Side-chain changes in a minibinder against an MmcQ/YjbR family protein

The target is an MmcQ/YjbR family DNA-binding protein from Eubacteriales, and the site is a mostly helical patch on its surface.

Target sequence: MIRGSEDTAERYKQDIFKYAKQKYGAEPDYPWVKSPESAVLRHKDNAKWFALLMTVAKTSLGLNNSEIVNIINLKCDPVLIGSLIKEKGYFPAYHMNKEHWITVLLDGSVSIDELYNLIDLSYDLSK

Starting binder, 64 residues: MPPPGSPAAVERRVREGERRLIAAVERLRRRGERVTALEIYLLAMKIDPEQAERIYFQVVSRYF

Here is the predicted structure of the unmutated complex.
Amino acid sequence: MIRGSEDTAERYKQDIFKYAKQKYGAEPDYPWVKSPESAVLRHKDNAKWFALLMTVAKTSLGLNNSEIVNIINLKCDPVLIGSLIKEKGYFPAYHMNKEHWITVLLDGSVSIDELYNLIDLSYDLSK
Amino acid sequence: MPPPGSPAAVERRVREGERRLIAAVERLRRRGERVTALEIYLLAMKIDPEQAERIYFQVVSRYF
């Protein structure tokens, strides 16, 4: 039995990978030897990224907490980013261009159905 | 009538999209549904995918 927030993140990651495979034929790849759990989802035809799953310290998201959390980075329309970063579970992009990417926690604060919609938007924006 | 794709034609499309988006959101709200910023954006995409960003921008402040 998986415990706590790690259980939620693992379930979300598996659901996301299954969704991306079923809808887009995308499989995760792991381009960083020094960060082997960081997963990229790419368009099959042009290899452009539409999602980056990784872990970060909450302090890297601007919080006063050193807890390591799982995130997904997604391409997103800047006007939507401006709205979403005011909501629980959304942050200015970590590691990616903050104008065109958003960071979303994989802790259950953002529903899986909402994440599927955001993944679809990211896929269409990255073509 | 301004040429398609001109600034004036685009502005007309955005105002029409705004009216349609407001109507769609108000219909949902009259049914008691909570409408999120993401849902408004997705509705704008359905109404006019090419102008969705501008349509969304004009409308979202009414609700948030």
């Amino acid at each position: 039995m998986i415990r706590g927030s790690e259980d939620t993140a693992e379930r979300y990651k598996q659901d996301i990978f299954k969704y991306a495979k079923q809808k887009y034929g995308a499989e995760p790849d792991y381009p960083w030897v020094k960060s082997p759990e960081s997963a990229v989802l790419r368009h099959k035809d042009n290899a452009k990224w539409f999602a980056l799953l990784m872990t970060v310290a909450k302090t890297s998201l601007g919080l006063n907490n050193s807890e390591i959390v799982n995130i997904i980075n997604l391409k997103c329309d800047p006007v939507l980013i401006g709205s979403l970063i005011k909501e629980k579970g959304y942050f200015p992009a970590y590691h990616m261009n903050k104008e065109h990417w958003i960071t979303v926690l994989l802790d259950g604060s953002v529903s899986i159905d909402e994440l599927y919609n955001l993944i679809d938007l990211s896929y269409d924006l990255s073509k | 009538m301004p040429p398609p794709g001109s600034p004036a034609a685009v502005e007309r499309r955005v105002r029409e999209g705004e009216r349609r988006l407001i109507a769609a959101v108000e219909r949902l709200r009259r049914r008691g549904e909570r409408v999120t910023a993401l849902e408004i954006y997705l509705l704008a995409m359905k109404i006019d995918p090419e102008q969705a960003e501008r349509i969304y921008f004009q409308v979202v402040s009414r609700y948030f």

On the target, the site combines hydrophobic residues (Val79, Leu80, Leu84, Leu118, Leu121) with polar and charged ones (Ser83, Lys86, Glu114, Asp77, Glu87, Asn117). Asp77 and Glu87 lie in loops and the rest in helices. All structures and binding effects here are computed estimates that only experiments could confirm. Each mutant is made from, and compared with, the best design so far, called the reference.

1. Arg12→Ala leaves the prediction about where it was. This position in the binder's first helix has no consistent contact with the target as either residue, which probably explains why losing a long, charged side chain matters so little. The starting design remains the reference.

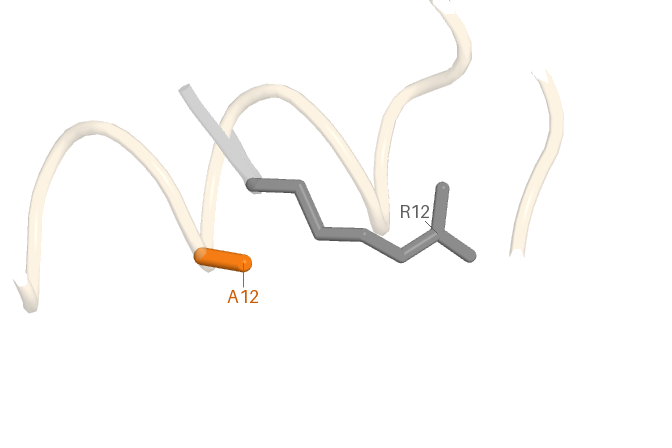
Arg12→Ala, with the old side chain gray and the new one orange; target residues, blue in other close-ups, are too distant to appear. Each close-up shows one of several predicted models, with close polar atoms joined by dashes; the discussion ignores those that don't recur across predictions.

2. Leu38→Asp, Tyr41→Phe, Leu42→Glu and Glu53→Gly together come out behind in the prediction. In the reference's second helix, Leu38 rests against target Glu114 and Leu118, Leu42 meets Asn117 and Leu121, and Tyr41 hydrogen-bonds to Asp77. The mutant cannot be placed reliably on the target. Replacing two leucines with carboxylates beside a hydrophobic, partly acidic surface is a plausible cause, but no single mutation can be blamed. The set is dropped.

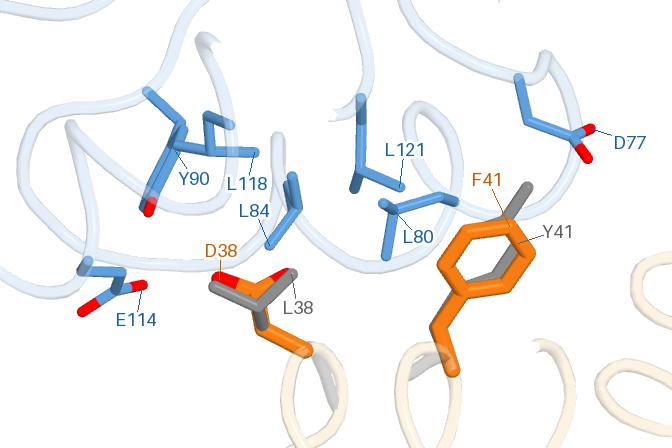
Tyr41→Phe and Leu38→Asp overlaid on the reference pose, with target residues including Asp77, Leu80, Glu114 and Leu118.

3. The combination of Leu38→Tyr, Tyr41→Glu, Leu42→Val and Tyr56→Glu is disfavored by the calculation. Binder Tyr41 normally covers target Asp77, Leu80 and Leu121, while Tyr56, in the third helix, lies on Val79 and Leu80 and hydrogen-bonds to Ser83. The new contacts are uncertain, though glutamates would seem poor substitutes for rings covering nonpolar surface. The reference stands.

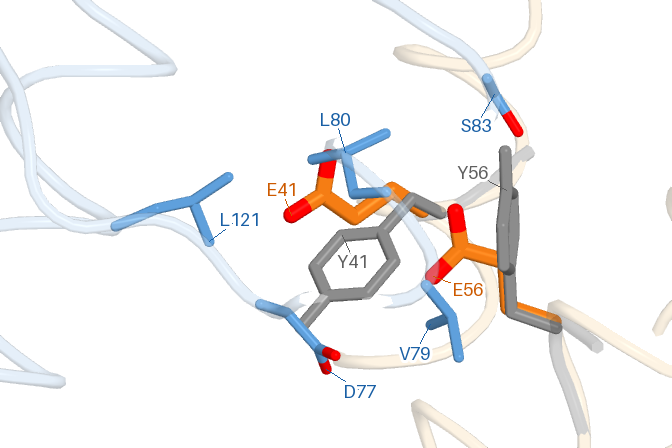
Tyr41→Glu and Tyr56→Glu overlaid on the reference pose, near target Asp77, Val79, Leu80, Ser83 and Leu121.

4. Phe57→Ala gives a predicted gain. The phenylalanine, in the binder's third helix, only grazes target Val79, and the alanine makes no lasting contact. The ring appears dispensable, but the contacts do not explain why removing it helps. This mutant becomes the reference.

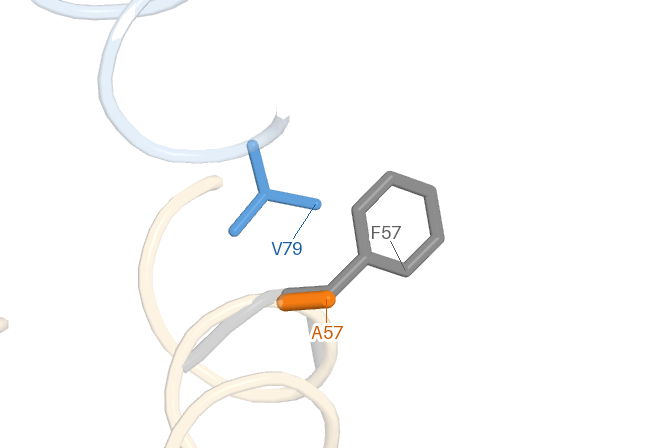
Phe57→Ala beside target Val79.

5. With Tyr41→Leu, Glu53→Tyr, Tyr56→Leu and Val60→Met, the design scores far below the reference. Both original tyrosines lose their rings and the hydroxyls that reach target Asp77 and Ser83. Meanwhile, larger side chains replace binder Glu53, next to Asp77, and Val60, which brushes Ser83. No dependable binding geometry emerges, so lost contacts and added bulk cannot be told apart as causes. None of these mutations is kept.

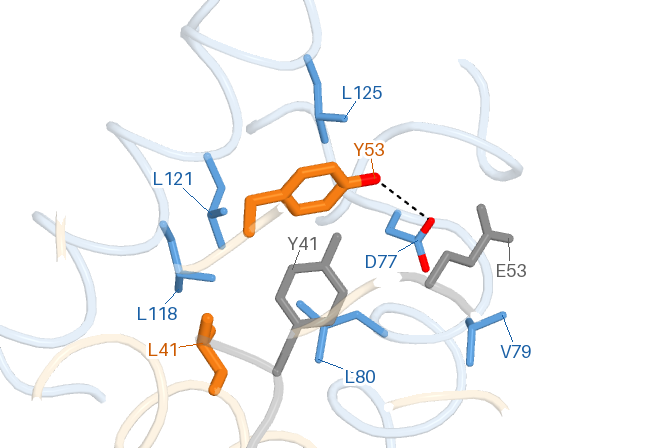
Tyr41→Leu and Glu53→Tyr, with target residues including Asp77, Val79, Leu80 and Leu121.

6. Tyr41→Val alone causes a large predicted loss and is not retained. The model no longer settles on a position for the binder. A short, branched valine probably cannot span target Leu80 and Leu121 as the ring does, and its side chain offers Asp77 no hydrogen bond.

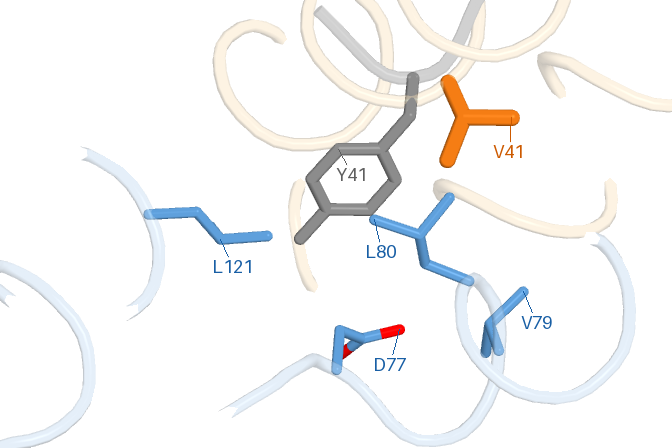
Tyr41→Val near target Asp77, Val79, Leu80 and Leu121.

7. Glu53→Ala comes out far ahead in the prediction. The glutamate, in the binder's third helix, presses against target Asp77 and Val79, putting two negative charges close together. Alanine makes only light contact with the same pair, so relief of charge repulsion is a likely benefit, achieved with very little bulk. Ala53 joins Ala57 in the reference.

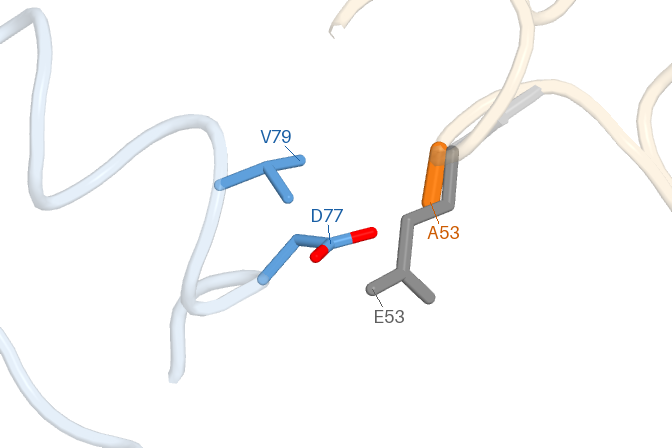
Glu53→Ala facing target Asp77 and Val79.

8. The Tyr56→Phe mutant is predicted to bind worse. Its ring still lies against target Val79 and Leu80 and touches Ser83, but the hydrogen bond to that serine is gone. Since the two residues differ only by a hydroxyl, that bond seems useful in this setting. The reference keeps Tyr56.

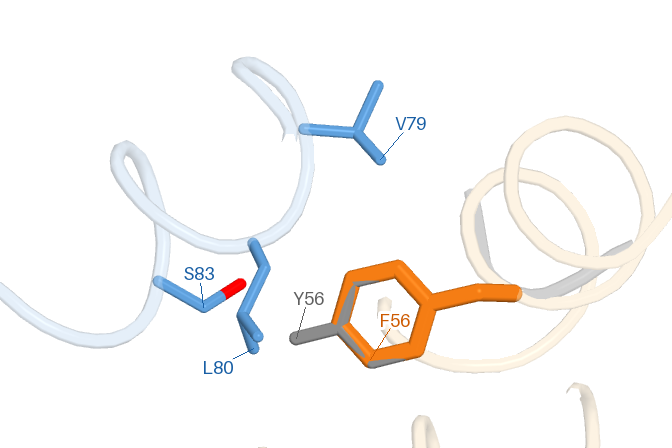
Tyr56→Phe with target Val79, Leu80 and Ser83.

9. Glu39→Arg, Tyr41→Phe, Ala53→Leu and Tyr56→Phe are strongly disfavored as a group. Binder position 39 stays clear of the target. The phenylalanines keep nonpolar contacts but give up the hydrogen bonds to target Asp77 and Ser83, and Leu53 brings a hydrophobic side chain against Asp77. Binder Leu42 also loses target Leu121. A new hydrogen bond from the binder's Ala37 backbone to target Glu87 apparently cannot compensate, and the reference is unchanged.

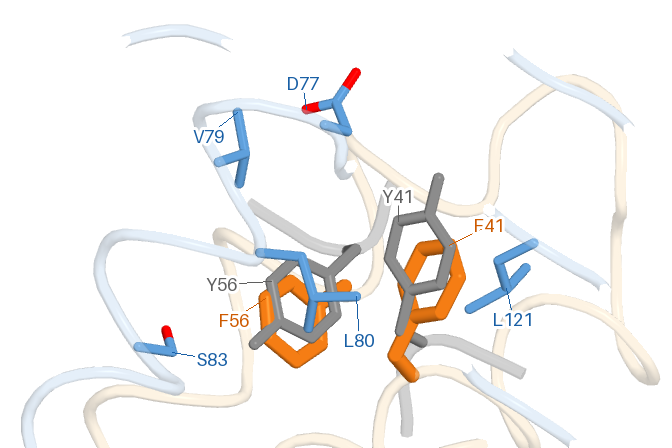
Tyr41→Phe and Tyr56→Phe among target Asp77, Val79, Leu80, Ser83 and Leu121.

10. Ala53→Ile scores far below the reference. Isoleucine makes fuller contact with target Asp77 and Val79 than alanine does, so more contact is not automatically helpful. Its branched side chain may crowd this spot, or shield the aspartate from water without supplying a polar partner. Alanine stays.

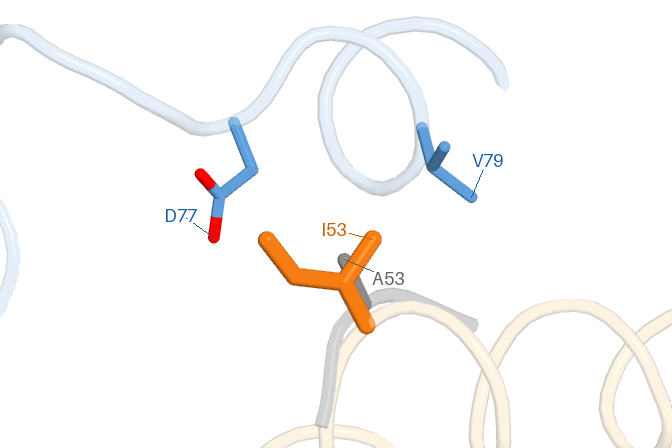
Ala53→Ile next to target Asp77 and Val79.

11. Tyr41→Phe by itself comes out roughly level with the reference. The binder adopts a different pose, in which the ring meets target Leu80, Asn117 and Leu118 and has no bond to Asp77. Set beside the valine result, this suggests that an aromatic ring matters more than the hydroxyl, although the shift in pose blurs the comparison. Tyr41 is retained.

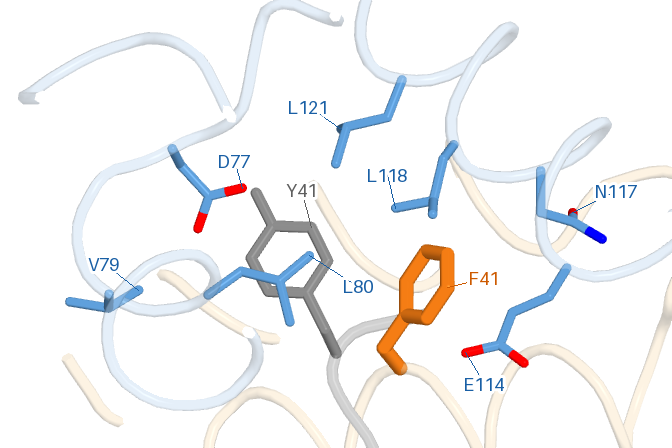
Tyr41→Phe, with target residues including Asp77, Leu80, Asn117, Leu118 and Leu121.

12. Combining Glu33→Arg, Tyr41→Phe, Ala53→Val and Tyr56→Phe produces a large predicted loss. Binder loop position 33 has no regular target contact before or after. The rest resembles mutant 9: both tyrosine hydrogen bonds vanish, a larger residue at 53 meets target Asp77, and binder Leu42 parts from target Leu121. These shared features are likelier culprits than the arginine, and the mutant is set aside.

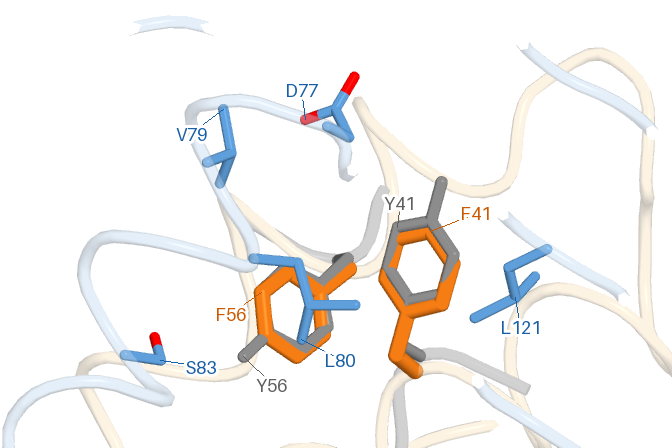
Tyr41→Phe and Tyr56→Phe shown with target Asp77, Val79, Leu80, Ser83 and Leu121.

13. A mutant carrying Ala37→Tyr, Leu38→Tyr, Tyr41→Met and Leu42→Trp falls far behind in the prediction. Binder Ala37 sits just within reach of target Leu80, Ser83 and Glu87, and both leucines already fit against the target. Three large aromatics may overfill this face of the second helix just as the ring at 41 is removed, but there is no trustworthy pose to check that against. The reference holds.

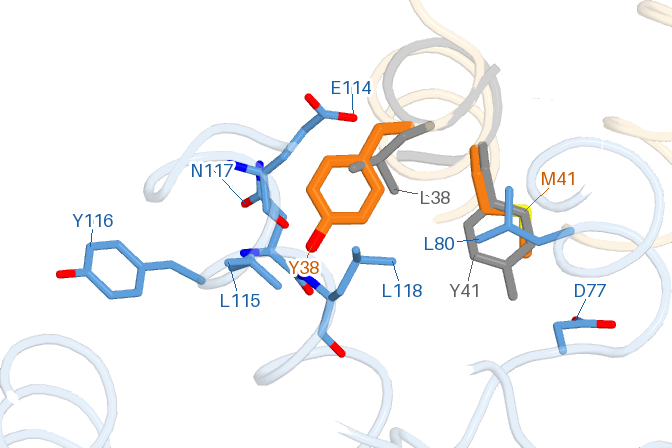
Leu38→Tyr and Tyr41→Met overlaid on the reference pose, with target residues including Asp77, Leu80, Glu114 and Leu118.

14. Tyr56→Gly is predicted to bind far worse and is discarded. It removes the side chain that covers target Val79 and Leu80 and bonds to Ser83, and the binder's placement becomes uncertain. Glycine may also destabilize the helix. The milder loss with phenylalanine suggests that the ring does much of the work.

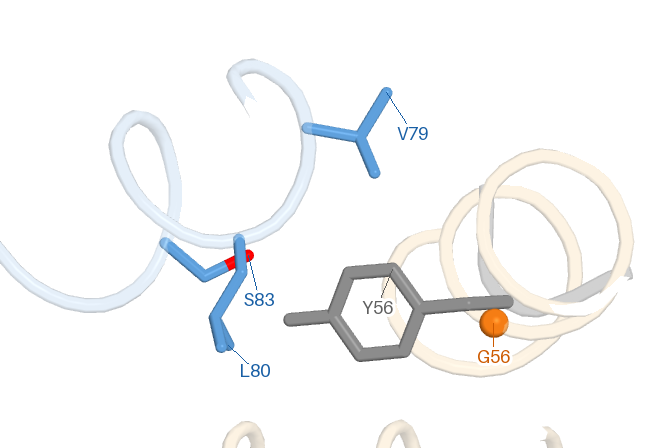
Tyr56→Gly overlaid on the reference pose, by target Val79, Leu80 and Ser83.

15. Met1→Pro, Ala37→Pro, Tyr56→Phe and Phe64→Gln together score above the reference. Binder position 1 remains out of contact, while Pro37 sits more firmly against target Ser83 and Glu87 than alanine did. At the binder's C-terminus, where phenylalanine had no stable contact, Gln64 hydrogen-bonds to target Glu87 and the backbone of Ser83. Phe56 keeps the ring contacts without the hydroxyl. That mutation was a loss alone, so the new contacts may outweigh its cost, though none can be credited individually. All four are carried forward.

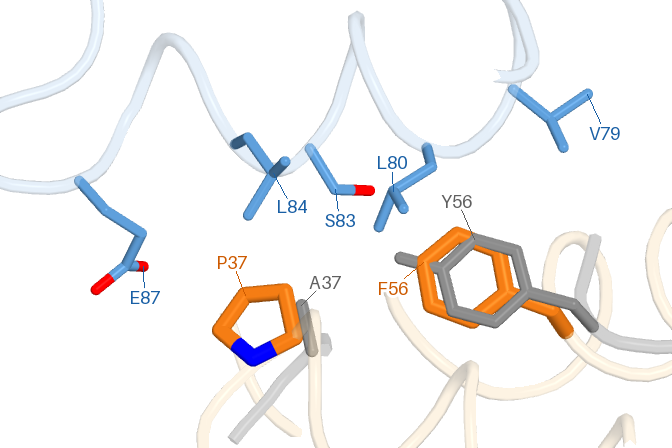
Tyr56→Phe and Ala37→Pro with target Val79, Leu80, Ser83, Leu84 and Glu87.

16. Ala53→Met is disfavored by the calculation. Methionine lies against target Asp77 and Val79, and binder Tyr41 loses its packing against Asp77. Even a flexible, unbranched side chain seems too large here, perhaps because it disturbs the neighboring contact. Ala53 stays.

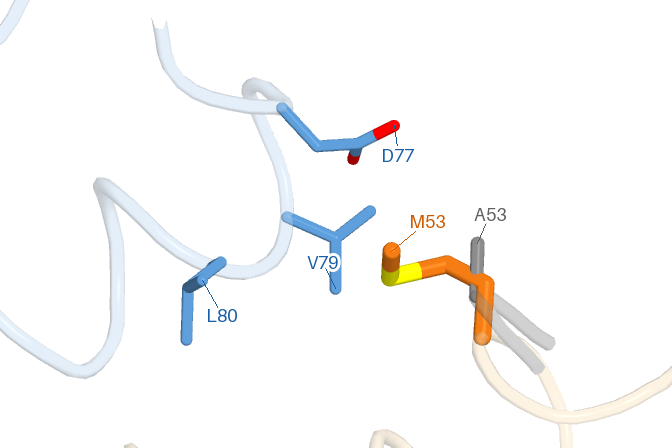
Ala53→Met near target Asp77, Val79 and Leu80.

The best design overall is mutant 15, which comes out far ahead of the start in the prediction and has a confidently modelled interface. It carries Met1→Pro, Ala37→Pro, Glu53→Ala, Tyr56→Phe, Phe57→Ala and Phe64→Gln. Its unchanged loop residue Arg34 forms a salt bridge with target Glu87.

Final sequence: PPPPGSPAAVERRVREGERRLIAAVERLRRRGERVTPLEIYLLAMKIDPEQAARIFAQVVSRYQ

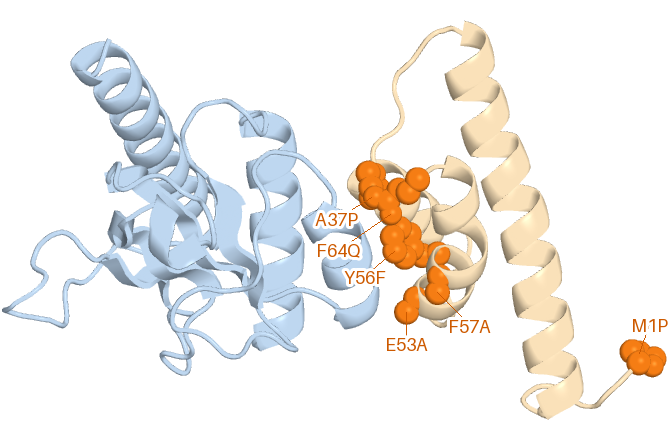
The whole final complex, with the target pale blue, the binder pale orange and side chains that differ from the start as orange spheres.

For this target, the predictions favor aromatic rings at binder positions 41 and 56, covering target Val79, Leu80 and Leu121. Tyrosine at 41 adds a hydrogen bond to Asp77, though phenylalanine does about as well in another pose. At 56, tyrosine leads in the direct comparison, while phenylalanine serves in the best combination. That design also keeps leucines at 38 and 42, never varied alone, and engages the target's Ser83 and Glu87 edge through Arg34, Pro37 and Gln64.

Alanine is favored at binder position 57 and especially at 53, which faces target Asp77 and appears to need something small and uncharged. The calculations argue against an acidic or bulky residue at 53, against giving up either interface ring, and, on the weaker evidence of combined mutations, against acids or large aromatics in place of the two leucines.